# Editing a minibinder against a Syntrophales anti-sigma factor antagonist

The target was an anti-sigma factor antagonist from Syntrophales, possibly a single domain of the full protein. The site was a mostly helical surface combining hydrophobic and charged side chains, which a 70-residue minibinder met mainly with its helices 1 and 3. All structures and outcomes here were computed, not measured in an assay.

Target sequence: MKVWSKRQKDIVILAVQGRLDAATSPFFEEQVLPMIAAGDKNFLLDLANLDYISSAALRRLLFFAKQAEDRGGRVALLSVQSPILEILDMAGFTQLFAIFTDQEEAIRSF

Starting binder: SSEFMRRVRELLEQQIRLMRELGMSAEEIYEYLYGNDEFEEEDDEFDEDLRLIRAVVYSFRYLAEQRRRQ

In silico complex, binder last:
Amino acid sequence: MKVWSKRQKDIVILAVQGRLDAATSPFFEEQVLPMIAAGDKNFLLDLANLDYISSAALRRLLFFAKQAEDRGGRVALLSVQSPILEILDMAGFTQLFAIFTDQEEAIRSF
Amino acid sequence: SSEFMRRVRELLEQQIRLMRELGMSAEEIYEYLYGNDEFEEEDDEFDEDLRLIRAVVYSFRYLAEQRRRQ
């Protein structure tokens, strides 16, 4: 799993490649938790290259979204691959996250 | 946070209705969502918001498994 970040306005754009599961979530959190501690609250997760998300990682993602919203920000998702998006949509998680396919549109939504 | 958790609670209610429609009894649903220790951490046990997030994730797993059987 690889994670890189960039900033545009007051939004942290996080690109995630590979798998997000119990084995890789700690590395993701090591990248993200210092940002939250420093006051970042608006996050756009670019999931174009994410191939898998486990239930354990989804729990951590929901808690991350809660932390952002507690601070007056939010977490939005970008370019979720169809197999993952279908499961998220069926389970209703599209009610919890704003989901975009266009980065500029996502950035304007903040 | 109360607004995000309100949406989480509403989603859980929808998922429970779907699990009932798929044939689970109220007792089976309760045990599946709240009897499972898989994500157990000491602080999570006493935080209602974390318990709700966990239940929503368990309902997601159930529904994903049912889809694969289709």
């Amino acid at each position: 799993m690889k994670v890189w970040s960039k900033r545009q306005k007051d939004i942290v754009i996080l690109a995630v490649q590979g798998r997000l599961d119990a084995a890789t979530s700690p590395f993701f959190e090591e990248q993200v938790l210092p940002m939250i501690a420093a006051g970042d609250k608006n996050f756009l997760l670019d999931l174009a290259n994410l191939d898998y998300i486990s239930s354990a990682a989804l729990r951590r993602l929901l808690f991350f979204a809660k932390q952002a919203e507690d601070r007056g920000g939010r977490v939005a998702l970008l370019s979720v691959q169809s197999p993952i998006l279908e499961i998220l949509d069926m389970a209703g998680f599209t009610q919890l996250f704003a989901i975009f396919t266009d980065q500029e549109e996502a950035i304007r939504s903040f | 946070s109360s607004e995000f958790m309100r949406r989480v609670r509403e989603l859980l209610e929808q998922q429970i209705r779907l699990m009932r429609e798929l044939g689970m009894s109220a007792e089976e649903i309760y045990e599946y969502l709240y009897g499972n220790d898989e994500f157990e951490e000491e602080d999570d046990e006493f935080d209602e918001d974390l318990r709700l997030i966990r239940a929503v994730v368990y309902s997601f797993r159930y529904l994903a498994e049912q889809r694969r059987r289709q």

Edits always refer to the binder. Each mutant was built on the running best, initially the starting binder, and compared with it.

## 1. F4W+D44E

F4, in helix 1, lay against target A65, K66 and E69, while loop residue D44 grazed target R59. Adding F4W+D44E was predicted to make binding no different, and the edits were dropped. W4 also reached target L62 and hydrogen-bonded to the L96 backbone, while E44 made no stable contact. The site apparently had room for a larger ring.

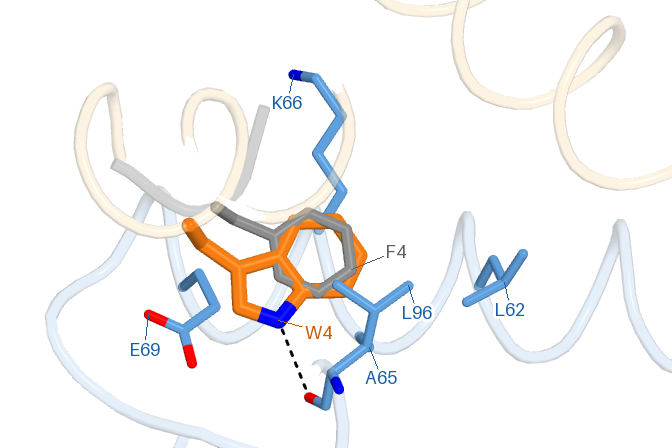
F4W beside target L62, A65, K66, E69 and L96, with the old side chain gray, the new one orange and target residues blue. In every panel, a dashed line is a polar contact in that particular model; the text counts only contacts that most of the models share.

## 2. L50M+R61P

In helix 3, L50 touched target F63 and R61 touched target S55. Predicted binding after L50M+R61P was essentially unchanged, so neither edit was kept. M50 still met F63, whereas P61 lost S55. Proline usually strains a helix, and the contacts did not explain its tolerance here.

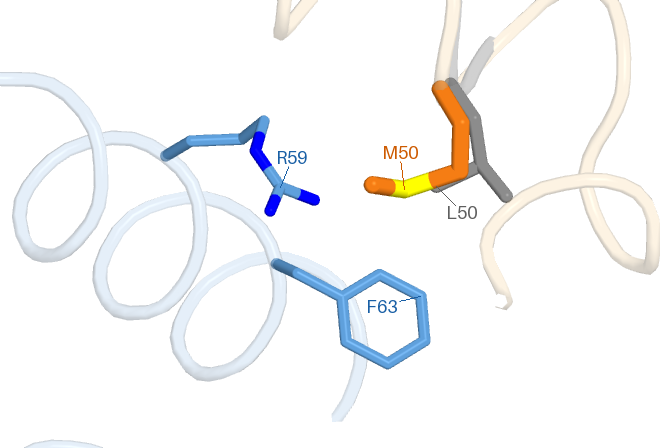
L50M with target R59 and F63.

## 3. F4W+L50A

This mutant enlarged F4, beside target A65, K66 and E69, and shortened L50, beside target F63. Its modelled binding was on par with that of the running best, which stood. W4 repeated its earlier contacts, and even A50 reached F63, suggesting that position 50 needed little bulk.

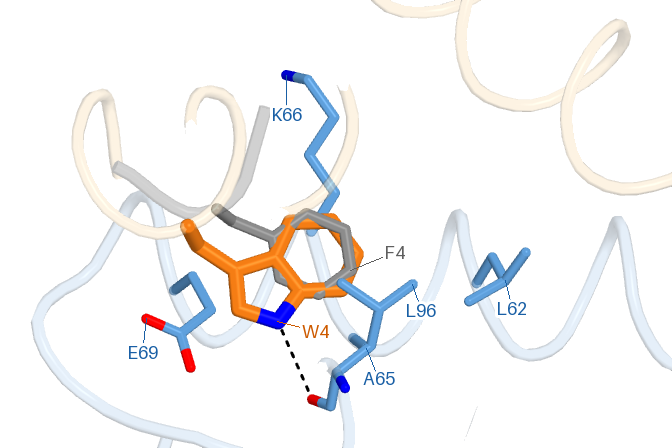
F4W with target L62, A65, K66, E69 and L96.

## 4. Q14N+Q15L+D44P

In helix 1, Q14 hydrogen-bonded to target Q95 and Q15 to the target's A91 backbone; D44 only brushed target R59. The computed effect on binding was detrimental, and the mutant was discarded. N14 and P44 made no lasting contact, and L15 rested on A91 without a polar group to bond with. The lost hydrogen bonds were a plausible cause, though no edit was isolated.

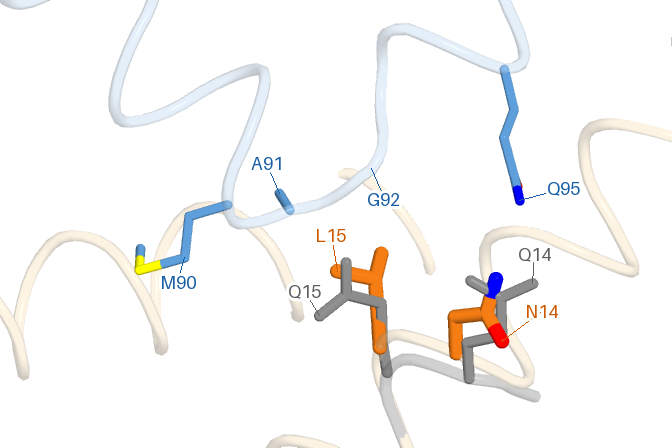
Q15L and Q14N with target M90, A91, G92 and Q95.

## 5. F4Y+L11K+F60M

F4 bordered target A65, K66 and E69, and L11, also in helix 1, covered target G92, F93 and L96. From helix 3, F60 contacted target L58, I87, A91 and F93. The mutant was predicted to grip far less firmly and was rejected. It could not be placed reliably on the target. Burying lysine in a hydrophobic patch was a likely cost, but the other edits may have contributed.

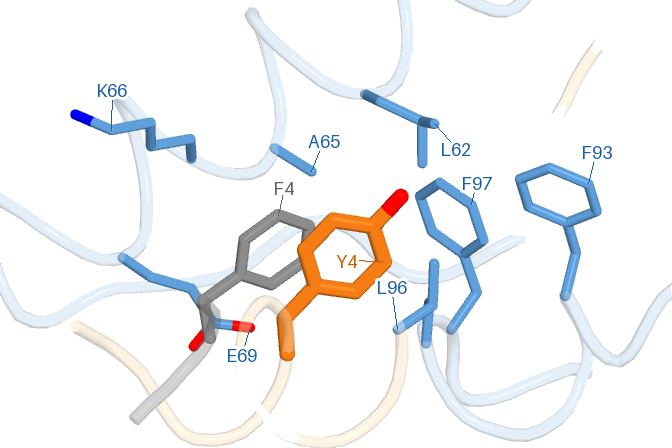
F4Y, laid onto the earlier design's pose, with target L62, A65, K66, E69, F93, L96 and F97.

## 6. L50F+I53R

L50 met target F63, and I53, a turn further along helix 3, met target R59 and L62. Adding L50F+I53R was expected to weaken binding, so the running best stayed. The binding pose was uncertain. R53 may have been repelled by target R59, or F50 may have been too bulky.

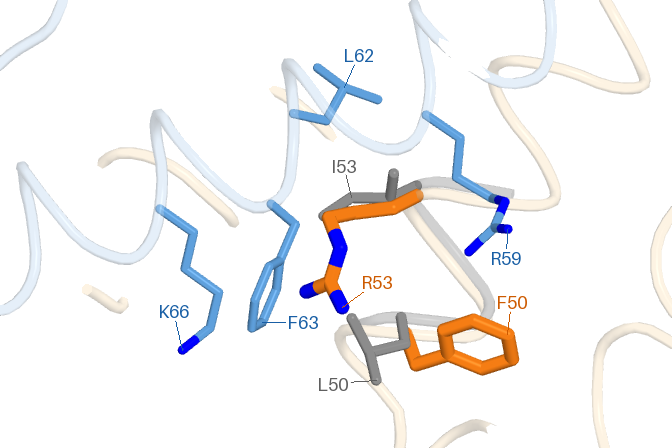
I53R and L50F with target R59, L62, F63 and K66.

## 7. R61E+A64L

R61 rested on target S55, while A64, also in helix 3, scarcely reached target I87 and M90. Predicted binding after R61E+A64L improved, and this mutant became the running best. E61 hydrogen-bonded to S55, and L64 packed against M90. A carboxylate suits a serine hydroxyl and leucine can fill space that alanine leaves empty, so either edit could have helped.

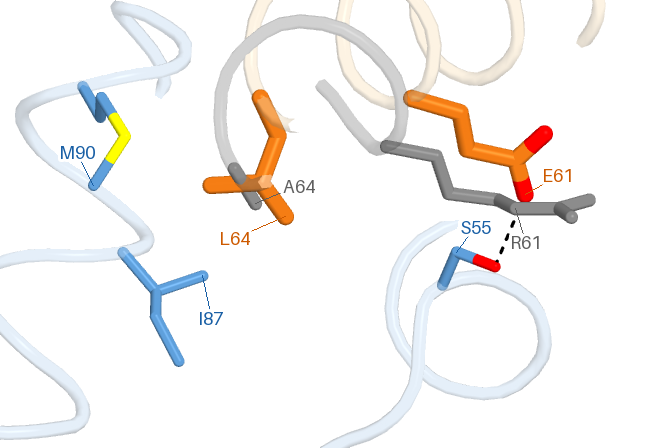
R61E and A64L with target S55, I87 and M90.

## 8. M5F+V57P

M5, in helix 1, touched target K66, and V57, within helix 3, touched target S55 and R59. Modelled binding was far weaker than that of the running best, and the edits were dropped. F5 kept K66, but P57 lost S55. Elsewhere, binder R7 lost its salt bridge to target E69, and binder D49 approached the like-charged target D70. Proline may have distorted the helix and shifted the interface.

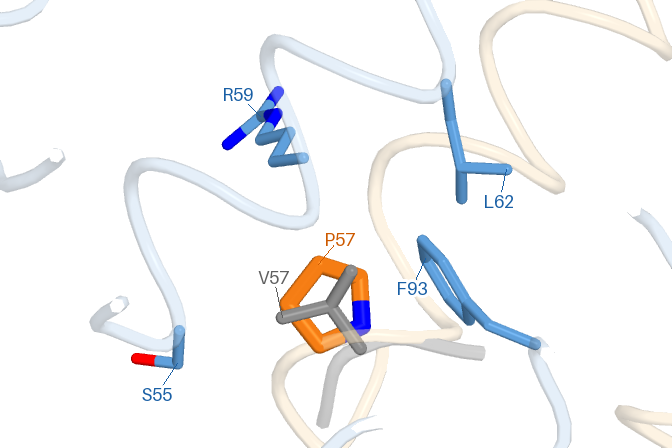
V57P with target S55, R59, L62 and F93.

## 9. F4M+M5Q+F46I

F4 now contacted target L62, A65, K66, E69 and L96. M5 lay on target K66, and loop residue F46 on target F63. The computed effect on binding was strongly detrimental, and the mutant was set aside. No dependable pose emerged. Losing the broad ring at position 4 was one plausible cause, although all the edits reduced hydrophobic surface.

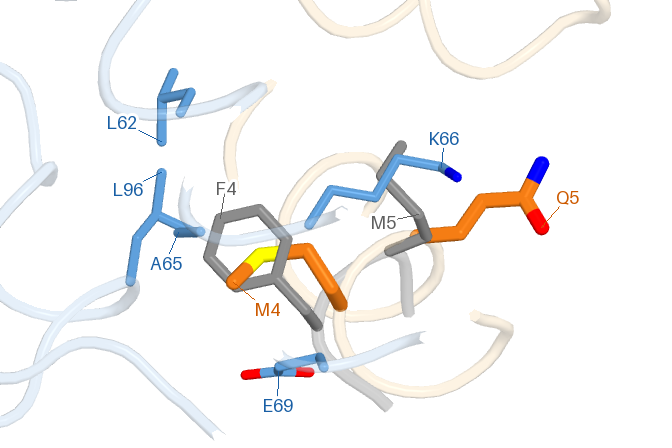
F4M and M5Q with target L62, A65, K66, E69 and L96.

## 10. D49K+F60Y

D49, in helix 3, formed a salt bridge with target K66, while F60 sat among target S55, L58, I87, A91 and F93. D49K+F60Y yielded a binder predicted to grip far less firmly, and it was rejected. Its placement was unresolved. K49 would presumably repel K66, and Y60 would push a hydroxyl into largely nonpolar surroundings; the effects could not be separated.

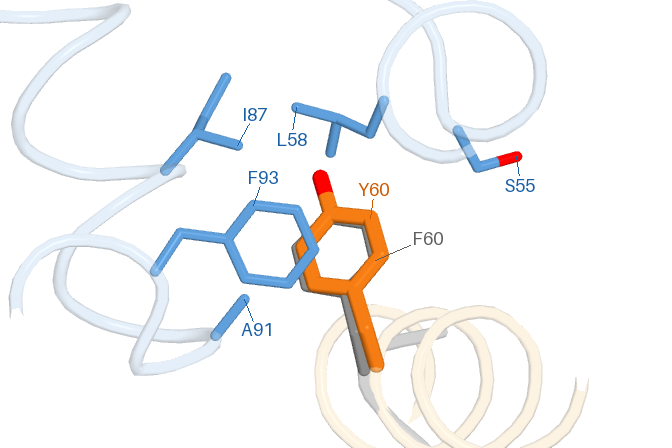
F60Y with target S55, L58, I87, A91 and F93.

## 11. Y58A+L64I

Binder Y58, in helix 3, had no stable target contact, and L64 touched target M90. Adding Y58A+L64I was expected to leave binding about the same, and neither edit was retained. A58 also stayed clear of the target, while I64 met target I87 and M90. Either branched side chain seemed to suit this patch.

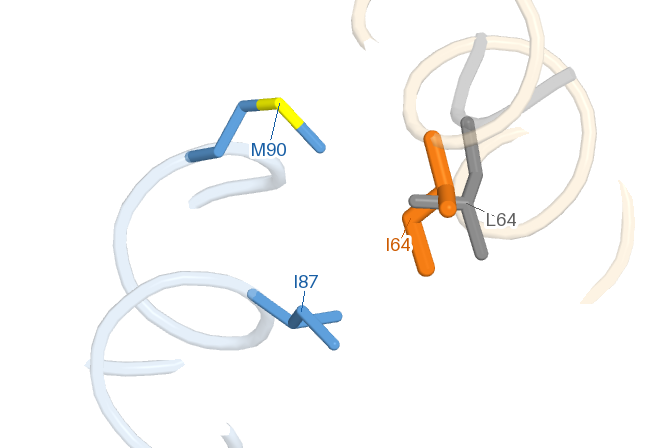
L64I with target I87 and M90.

## 12. R7Y+Q14T

R7, in helix 1, formed a salt bridge with target E69 and a hydrogen bond to the L96 backbone. Q14 hydrogen-bonded to target Q95. Predicted binding after R7Y+Q14T was reduced, and the mutant was discarded. Y7 merely packed on L96, and T14 fell short of the target. The ring probably could not make up for the lost polar contacts.

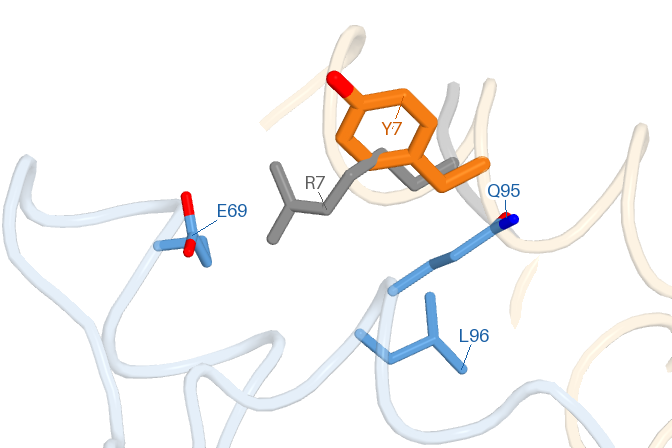
R7Y with target E69, Q95 and L96.

## 13. L11I+F60L

L11 covered target G92, F93 and L96, and F60 contacted target S55, L58, I87, A91 and F93. Modelled binding was comparable to that of the running best, which stood. I11 preserved its partners, whereas L60 kept only I87 and A91. Hydrophobic character apparently mattered more than a ring at position 60. Binder Q14 also lost its bond to target Q95, suggesting that this bond was not essential.

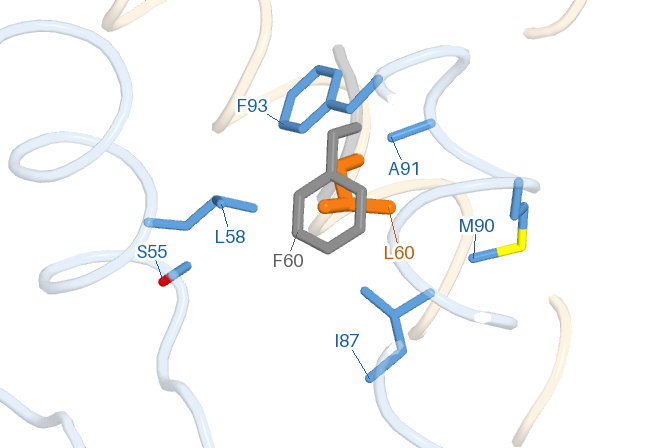
F60L with target S55, L58, I87, M90, A91 and F93.

## 14. L18R+Y58L

Neither binder L18, in helix 1, nor Y58 made steady contact with the target. The computed effect on binding was favorable, and both edits were carried forward. R18 hydrogen-bonded to the backbone of target M90, while binder L58 remained out of contact. Arginine's reach may have extended the interface, though an indirect effect of Y58L remained possible.

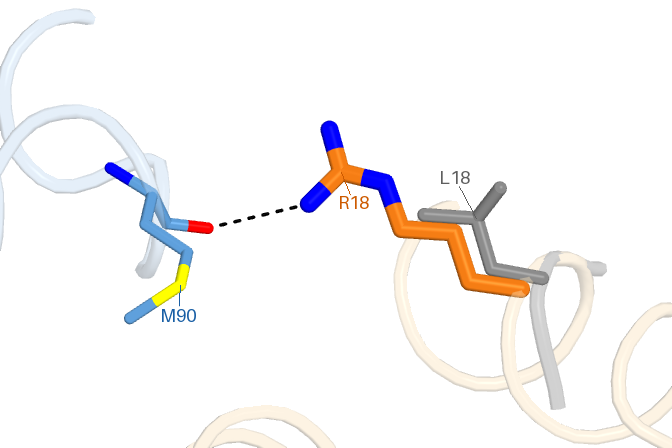
L18R with target M90.

## 15. E3R+L11V+Q15H

In helix 1, E3 skimmed target E69, L11 covered target G92, F93 and L96, and Q15 bonded to the target's A91 backbone. The mutant was predicted to grip more firmly and became the running best. V11 added target Q95 to its contacts, and H15 kept the hydrogen bond while packing on A91 and F93. R3 still only skimmed E69. Closer packing or relief of charge repulsion could have explained the gain.

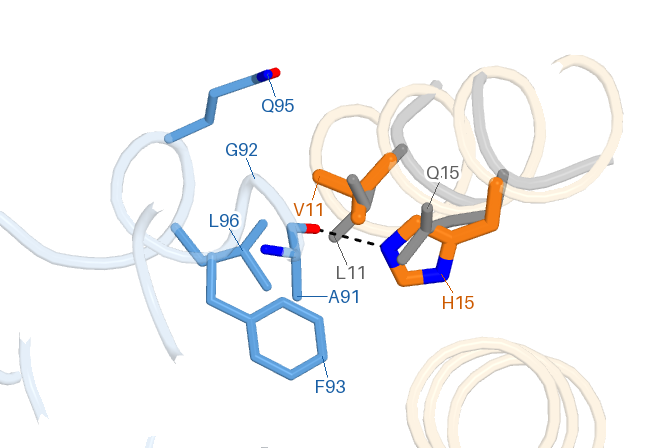
L11V and Q15H with target A91, G92, F93, Q95 and L96.

## 16. H15N+R18L+E40D

H15 engaged target A91 and F93, R18 engaged target M90, and loop residue E40 had no stable partner. Adding these edits was expected to make little difference to binding, and they were not kept. N15 retained the A91 hydrogen bond, while L18 and D40 made no steady contact. Binder R67 gained a salt bridge with target E86, perhaps compensating. Neither the H15 ring nor R18 appeared indispensable.

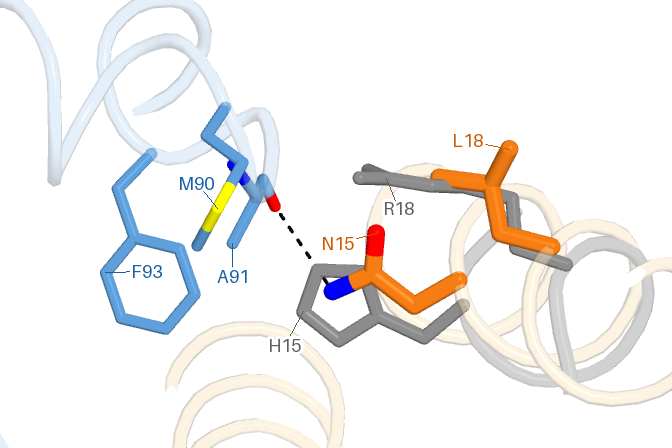
H15N and R18L with target M90, A91 and F93.

## 17. S1M+E41K

S1, at the binder's N-terminus, no longer touched the target steadily, and loop residue E41 formed a salt bridge with target R59. Predicted binding after S1M+E41K was about unchanged, so the running best stood. Neither new residue made stable contact. The salt bridge probably contributed little, as is common for exposed loops.

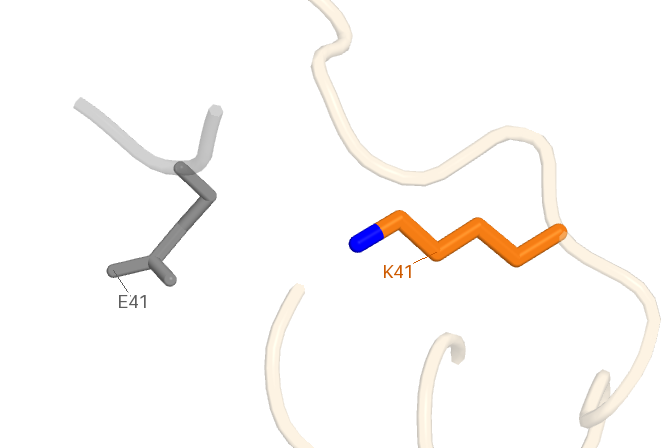
E41K, with the old binder laid onto the new pose and no target residue near enough to draw.

## The final design and what the target favors

The overall best was mutant 15, carrying E3R+L11V+Q15H+L18R+Y58L+R61E+A64L. It had a confidently modelled interface and far better predicted binding than the starting binder.

Final binder: SSRFMRRVREVLEQHIRRMRELGMSAEEIYEYLYGNDEFEEEDDEFDEDLRLIRAVVLSFEYLLEQRRRQ

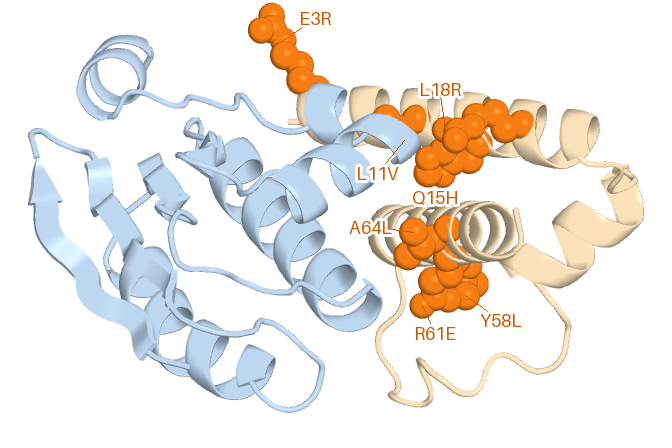
The final complex, with the target pale blue, the binder pale orange and side chains that differ from the start as orange spheres.

Because edits always came in groups, preferences at single positions remained inferences. The predictions favored a hydrophobic core: F or W at binder position 4 against target L62 to E69, V, I or L at 11 against target F93 and L96, F or L at 60 against target I87 and A91, and L or I at 64 against target M90. Binder I53 and V57 supported this core beside target R59.

Around the core, they favored binder R7 opposite target E69, D49 opposite target K66 and E61 beside target S55, with a hydrogen-bond donor at 15 for the target's A91 backbone. Binder Q14, R18 and E41 made contacts that seemed more dispensable.

The predictions argued against mutants with lysine at binder position 11, tyrosine at 60, proline at 57, no ring at 4, or positive charge at 49 or 53 facing the target's K66 and R59.